A binder at this site had to fit a mixed surface of helices and strands, where aromatic rings, prolines and aliphatic side chains lay alongside arginines and asparagines. The problem was to bury nonpolar atoms without stranding polar ones. The target was the zinc uptake regulation protein of Piscirickettsia, and the binder was a helical minibinder of 74 residues. All structures and effects on binding described here were computed, and none was measured in a laboratory.

Target sequence: MNTKSQQYQTGSLRHYACPKEHHQHSLTELLANVSHICLEKGLRLTQVRKQVLTLIWQAQSPIGAYALLEALQHYQANAKPPTIYRALDFLLDHQFIHRINSLNAYIACAHPEHTHSAYFFICKHCNSSFEISHFALDQAIEQAVQNFGCKVEDKMIEVTGLCKACTLKPDSKPSR

Starting binder: SDEESRERIAYRIRQYARIFGLDEALDYLLERLARGELPAMERAYADGVARGASDEEIADALWDAFEEELRRFQ

A model of the two together, with the target as the first chain:
Amino acid sequence: MNTKSQQYQTGSLRHYACPKEHHQHSLTELLANVSHICLEKGLRLTQVRKQVLTLIWQAQSPIGAYALLEALQHYQANAKPPTIYRALDFLLDHQFIHRINSLNAYIACAHPEHTHSAYFFICKHCNSSFEISHFALDQAIEQAVQNFGCKVEDKMIEVTGLCKACTLKPDSKPSR
Amino acid sequence: SDEESRERIAYRIRQYARIFGLDEALDYLLERLARGELPAMERAYADGVARGASDEEIADALWDAFEEELRRFQ
Repeated sequence: MNTKSQQYQTGSLRHYACPKEHHQHSLTELLANVSHICLEKGLRLTQVRKQVLTLIWQAQSPIGAYALLEALQHYQANAKPPTIYRALDFLLDHQFIHRINSLNAYIACAHPEHTHSAYFFICKHCNSSFEISHFALDQAIEQAVQNFGCKVEDKMIEVTGLCKACTLKPDSKPSR
Repeated sequence: SDEESRERIAYRIRQYARIFGLDEALDYLLERLARGELPAMERAYADGVARGASDEEIADALWDAFEEELRRFQ
């Protein structure tokens, strides 16, 4: 029996399921996982750090540091830029969030309990973004780096294109 | 010394620019630092070191001085 078309579509789509549809169910699990990792490593997940992580997750799209500060001020009226940069620095350093460099914005890590790379798809039209993680990508990068005797300390891969919704409604024209 | 202090201040300027997406100001501020034209940041660093402040306390004082320089740039 040959089901190449169905198998191909199913395999391709499993890693690109829209994370927004599972966002609320994942927040409680995310916070529990992050809290557990902090306990294991002797790190303090202060209330401010936890709240900033929550705000990043709830944004449902990449969010910048100043927008985060404004959102945090609804919960802590005296929050100032150092409040945000310390929280973001902590969350970045322990890979609980990732920075999307092309947008100068942050997104929560979907799987903080695993060693992983920060691979993201970014829609060029609507800026929808989601983490794309795959074991084969990690292995390919590790093997390539081994050929040069280098040590990997951080990875960030941004894949740009059109999301499913924007592919169905293309409005951009090719430049000449 | 002055060279070591400027390297530590430059590190903080780069971190602030990275976190807040201030790449347009980054080269300008680093160039001014190298010329000794950011005395408020140098004073904030030196004062913190002199009183034995923690790295976090020094970073907060540096942010206050950095924010003042950002206002002048913008």

Each variant was made from the reference, meaning the best design up to that point, and compared with it. Residues belong to the binder unless assigned to the target.

## Variant 1: I19R, D23N, E56R, D60G

As a variant of the starting design, I19R with D23N, E56R and D60G was predicted to be a weaker binder. In helix 1, I19 had rested against target Y85 and L88. In helix 4, E56 had touched target R86 and D60 had formed a salt bridge with it, whereas D23 had only grazed target N104. No reliable pose emerged. Placing charge on a nonpolar patch and removing acids near an arginine were both plausible costs, but they could not be separated.

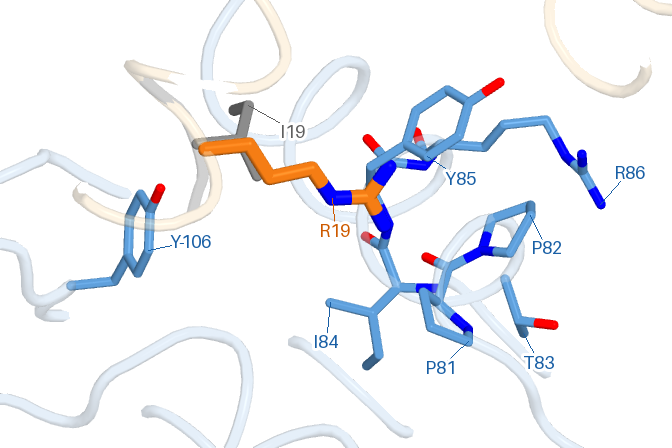
I19R laid onto the reference pose, with the old side chain gray, the new one orange and target residues, including Y85, R86 and Y106, blue. The close-ups each come from a single predicted structure, whose polar contacts are dashed; the text goes by what most predictions agree on, which may be fewer bonds.

## Variant 2: R18D

The R18D variant was modelled to bind less tightly than the reference. R18, in helix 1, had made a backbone hydrogen bond to target R99. Although aspartate might have seemed a natural partner for that arginine, the complex became uncertain, suggesting that opposite charge was not enough here.

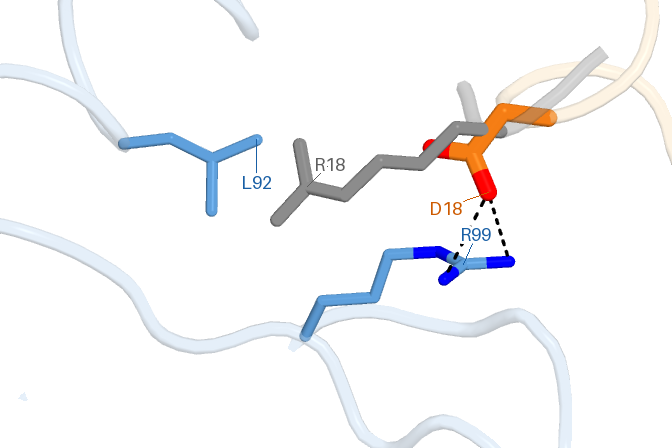
R18D beside target L92 and R99.

## Variant 3: F20Y

With F20Y, binding was expected to be poorer. F20, in helix 1, had nestled among target A65, Y66, P81 and Y85. The variant could not be placed with confidence, perhaps because this largely nonpolar pocket offered the added hydroxyl neither room nor a partner.

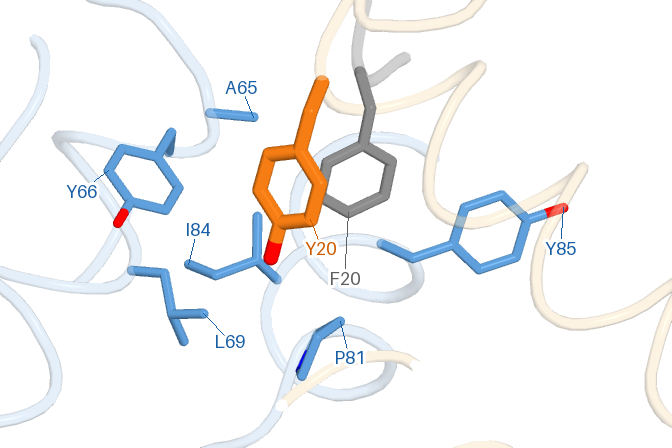
F20Y among target A65, Y66, L69, P81, I84 and Y85.

## Variant 4: R18A, F20W, G21R, D23P

Together, R18A, F20W, G21R and D23P gave a weaker predicted binder, with no dependable pose. Tryptophan may have crowded the F20 pocket. G21 and D23 had scarcely reached the target, but replacing a loop glycine and putting proline in helix 2 could have strained the backbone. No swap could be singled out.

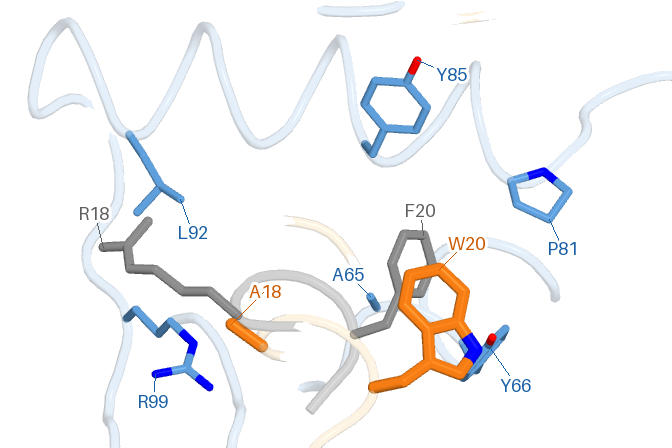
F20W and R18A overlaid on the reference pose, near target Y66, Y85, L92 and R99.

## Variant 5: A59L

The A59L variant was computed to hold the target less tightly. A59, in helix 4, had shared a backbone hydrogen bond with target Y85. So close an approach may have left little space for leucine, although the new complex was too uncertain to show a clash.

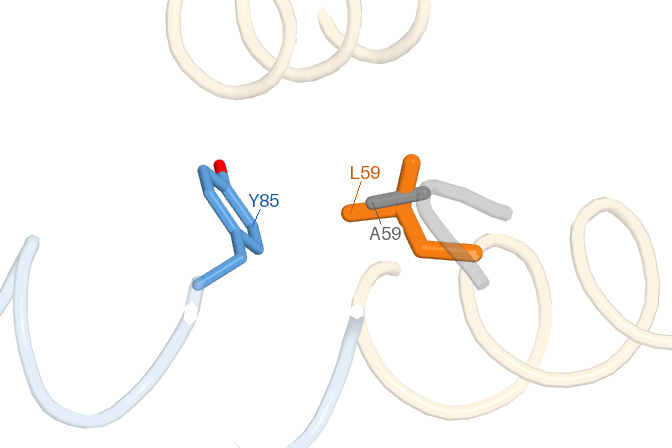
A59L next to target Y85.

## Variant 6: F20V

After F20V, predicted binding was poorer, and the binder found no clear position. The short, branched valine probably could not span the pocket from target A65 and Y66 to P81 and Y85 as the phenyl ring had.

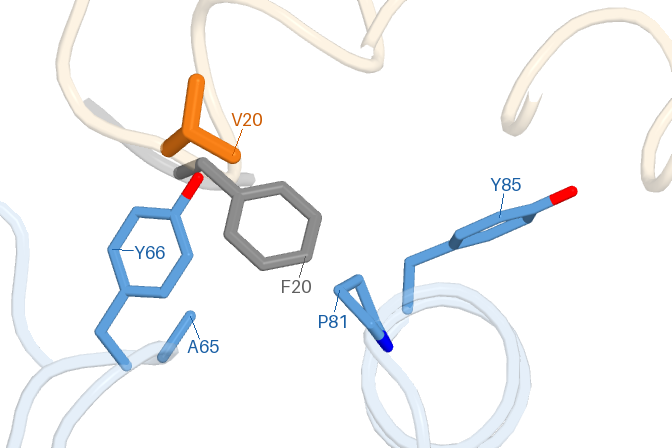
F20V superimposed on the reference pose, with target A65, Y66, P81 and Y85.

## Variant 7: E67I

E67I was predicted to make a weaker binder than the reference. E67, in helix 4, had held no persistent contact with the target, yet its replacement left the pose unresolved. The contacts did not explain this result.

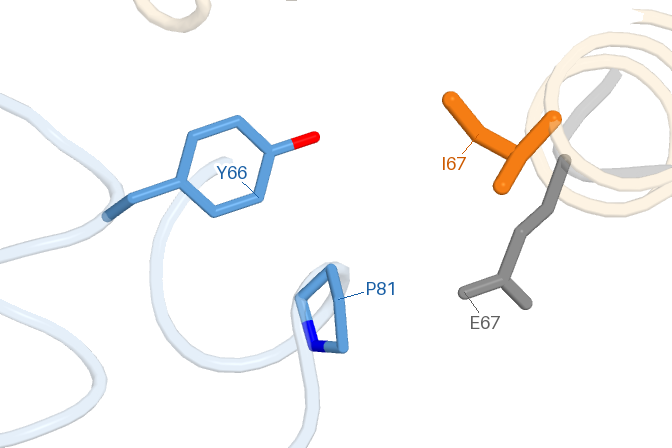
E67I laid onto the reference pose, near target Y66 and P81.

## Variant 8: F20R

The F20R variant was modelled to bind less tightly, and its placement was unreliable. A flexible, charged side chain was presumably a poor substitute for the ring lodged against target A65, Y66, P81 and Y85, since removing a charge from water is costly.

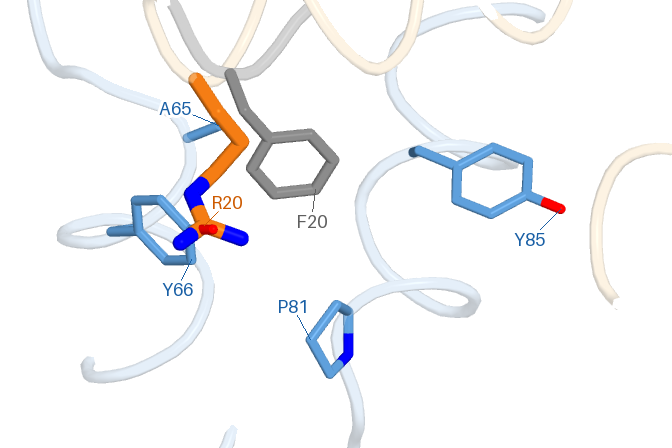
F20R overlaid on the reference pose, among target A65, Y66, P81 and Y85.

## Variant 9: F20A, G21A, D60L, E67M

With F20A, G21A, D60L and E67M, binding was expected to decline. The set removed both the pocket-filling ring and the acid that had paired with target R86, and it yielded no trustworthy pose. Any of the swaps could have contributed. The starting design remained the reference.

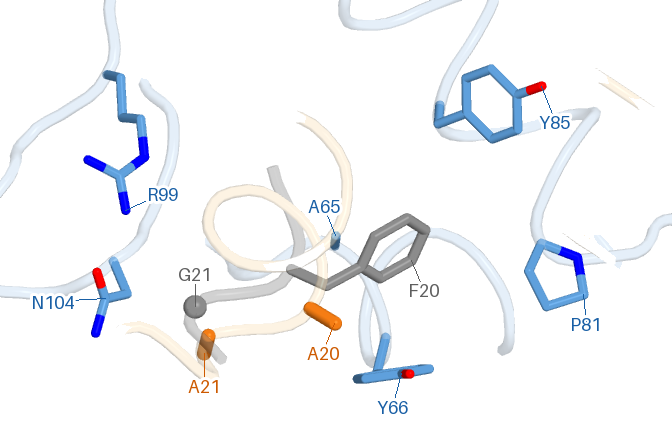
F20A and G21A laid onto the reference pose, with target Y66, Y85, R99 and N104.

## Variant 10: R18W

As a variant of the reference, R18W was predicted to be a stronger binder. W18 kept the backbone hydrogen bond to target R99 and added packing against target L92 and R99. Elsewhere, E56 gained a salt bridge to target R86. The broad indole probably suited this spot because it could cover a leucine while lying along an arginine, which aspartate could not do. R18W was carried forward.

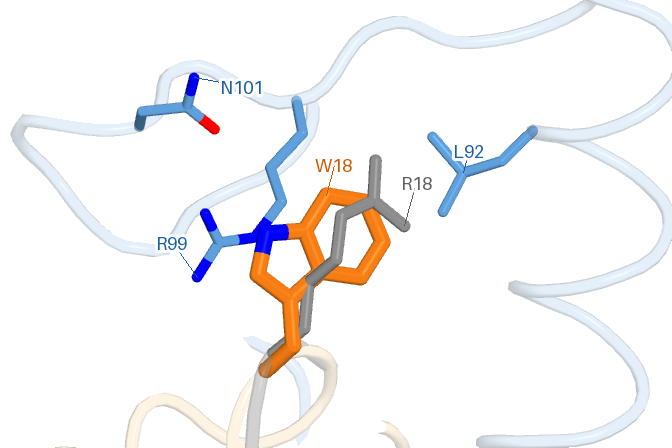
R18W beside target L92, R99 and N101.

## Variant 11: W18E

The W18E variant was computed to bind far less tightly than the new reference. It gave up the ring that had covered target L92 and R99, and no credible pose remained. Like R18D, it suggested that nonpolar surface mattered more here than complementary charge.

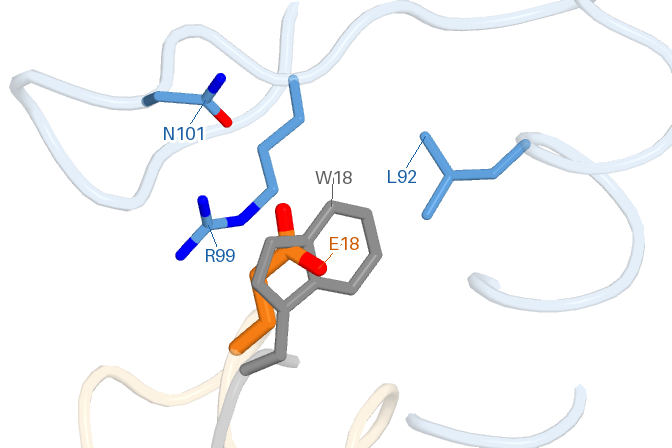
W18E superimposed on the reference pose, near target L92, R99 and N101.

## Variant 12: F20I

With F20I, predicted binding was much poorer. In this reference F20 had touched target A65, Y66, P81, I84 and Y85, whereas the variant could not be positioned reliably. Because isoleucine is also hydrophobic, the pocket appeared to select for the flat shape and reach of the ring.

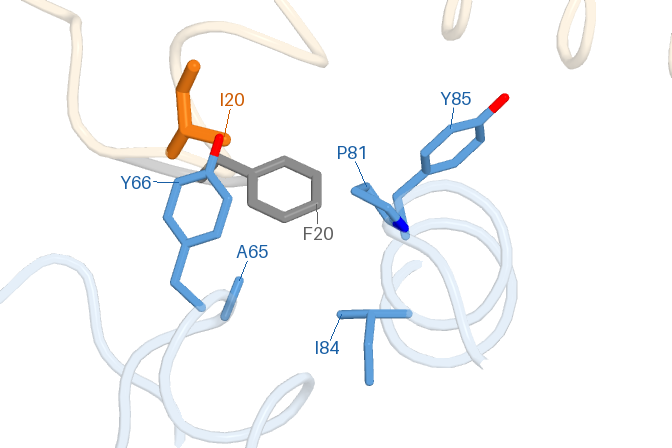
F20I overlaid on the reference pose, among target A65, Y66, P81, I84 and Y85.

## Variant 13: Y16F, I19A, F20I, E67F

Combining Y16F, I19A, F20I and E67F produced a far weaker predicted binder with an uncertain pose. Y16, I19 and F20 had all leaned on target Y85, while E67 had just brushed target P81. F20I alone had already caused a large predicted loss, so little could be learned about the other swaps.

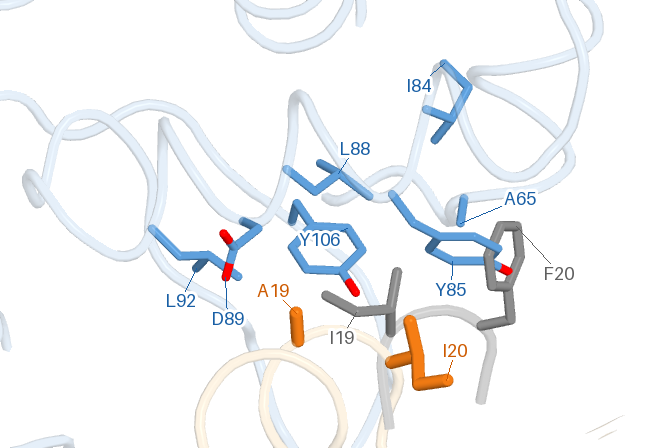
I19A and F20I with target A65, I84, Y85, L88 and Y106.

## Variant 14: Y16V

The Y16V variant was modelled to bind less tightly than the reference. V16, in helix 1, still met target Y85, and R12 and Q15 gained hydrogen bonds to that residue. However, A59 lost its backbone hydrogen bond to target Y85, W63 lost its packing there, and the salt bridge from E56 to target R86 disappeared. The gains on helix 1 apparently did not repay the losses on helix 4.

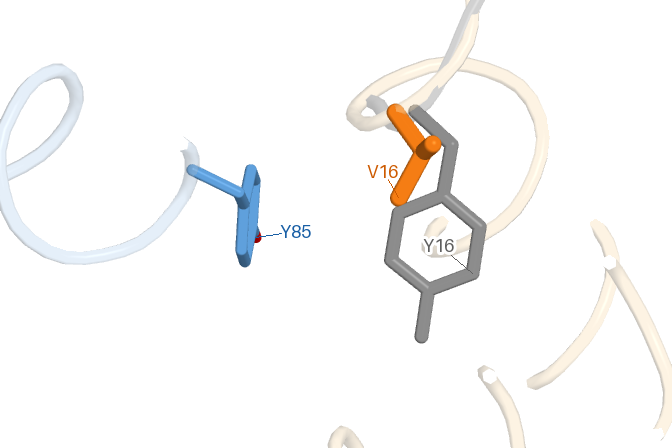
Y16V next to target Y85.

## Variant 15: Y16M

With Y16M, binding was expected to be far better. Where tyrosine had packed only against target Y85, methionine also reached target P81 and P82. R12 and Q15 settled against target Y85 as well, although R12 came near the like charge of target R86. Meanwhile F20 lost contact with target Y85, and E56 with target R86. A flexible, unbranched chain probably followed the proline surface better than rigid tyrosine or short valine. Y16M joined R18W in the reference.

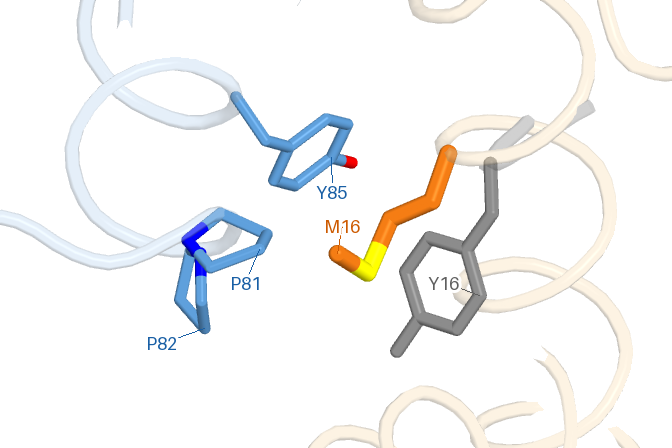
Y16M beside target P81, P82 and Y85.

## Variant 16: D23E, D27E, L29Y, D60W

The combination of D23E, D27E, L29Y and D60W was predicted to be a stronger binder. D60 had by then touched only target P82, whereas W60 spread across target P81, P82 and Y85. F20 regained target Y85, and W63 formed a hydrogen bond to target Y66. R12 left target Y85 and its unfavorable approach to target R86, and M16 lost target P81. The three helix 2 positions made no lasting target contact before or after, so D60W was the likeliest contributor, but it was never tested alone. All four swaps were kept.

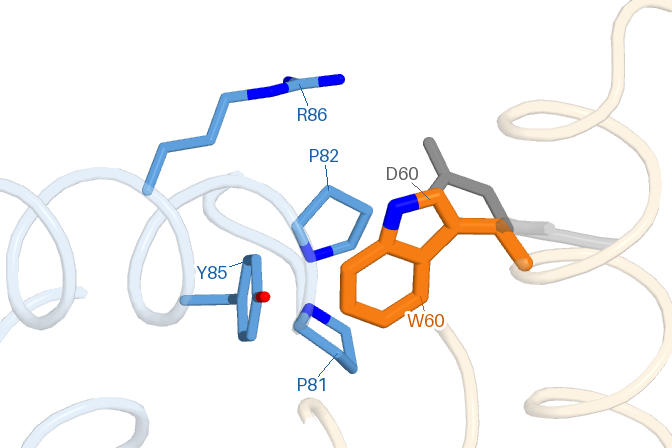
D60W with target P81, P82, Y85 and R86.

## Variant 17: F20Y

In this background, the F20Y variant was computed to bind far less tightly than the reference. F20 had been enclosed by target A65, Y66, P81, I84 and Y85, and tyrosine again left the complex poorly defined. Added packing elsewhere evidently had not made the pocket tolerant of a hydroxyl, and F20 was retained.

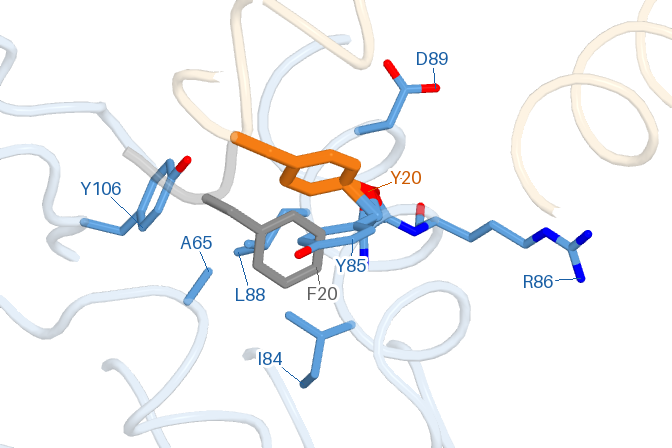
F20Y with target A65, I84, Y85, L88 and Y106.

## The resulting design

Variant 16 was the best design overall and was predicted to bind far better than the start. It carried Y16M, R18W, D23E, D27E, L29Y and D60W, and its interface was modelled with confidence.

Final binder: SDEESRERIAYRIRQMAWIFGLEEALEYYLERLARGELPAMERAYADGVARGASDEEIAWALWDAFEEELRRFQ

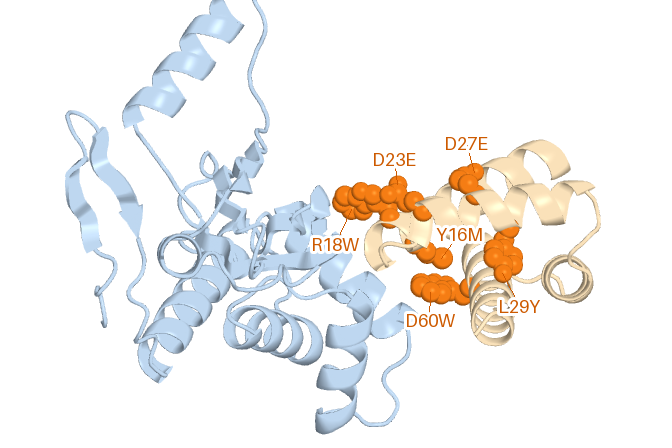
The whole final complex, with the target pale blue, the binder pale orange and side chains that differ from the start as orange spheres.

The predictions favored a largely nonpolar face gathered around target Y85. On helix 1, this meant flexible methionine at 16, a broad aromatic at 18 over target L92 and R99, and phenylalanine at 20 in the pocket between target Y66 and Y85. I19, never varied alone, supplied aliphatic contact with target Y85 and L88 and a backbone hydrogen bond to target Y106. On helix 4, the favored design laid tryptophan at 60 over target P81, P82 and Y85. W63 and E67 formed hydrogen bonds to target Y66, which L22 also touched.

The predictions argued against acids at 18, valine at 16, leucine at 59 and isoleucine at 67. Most consistently, they disfavored replacing F20, whether with a branched aliphatic side chain, a charged one or the same ring bearing a hydroxyl.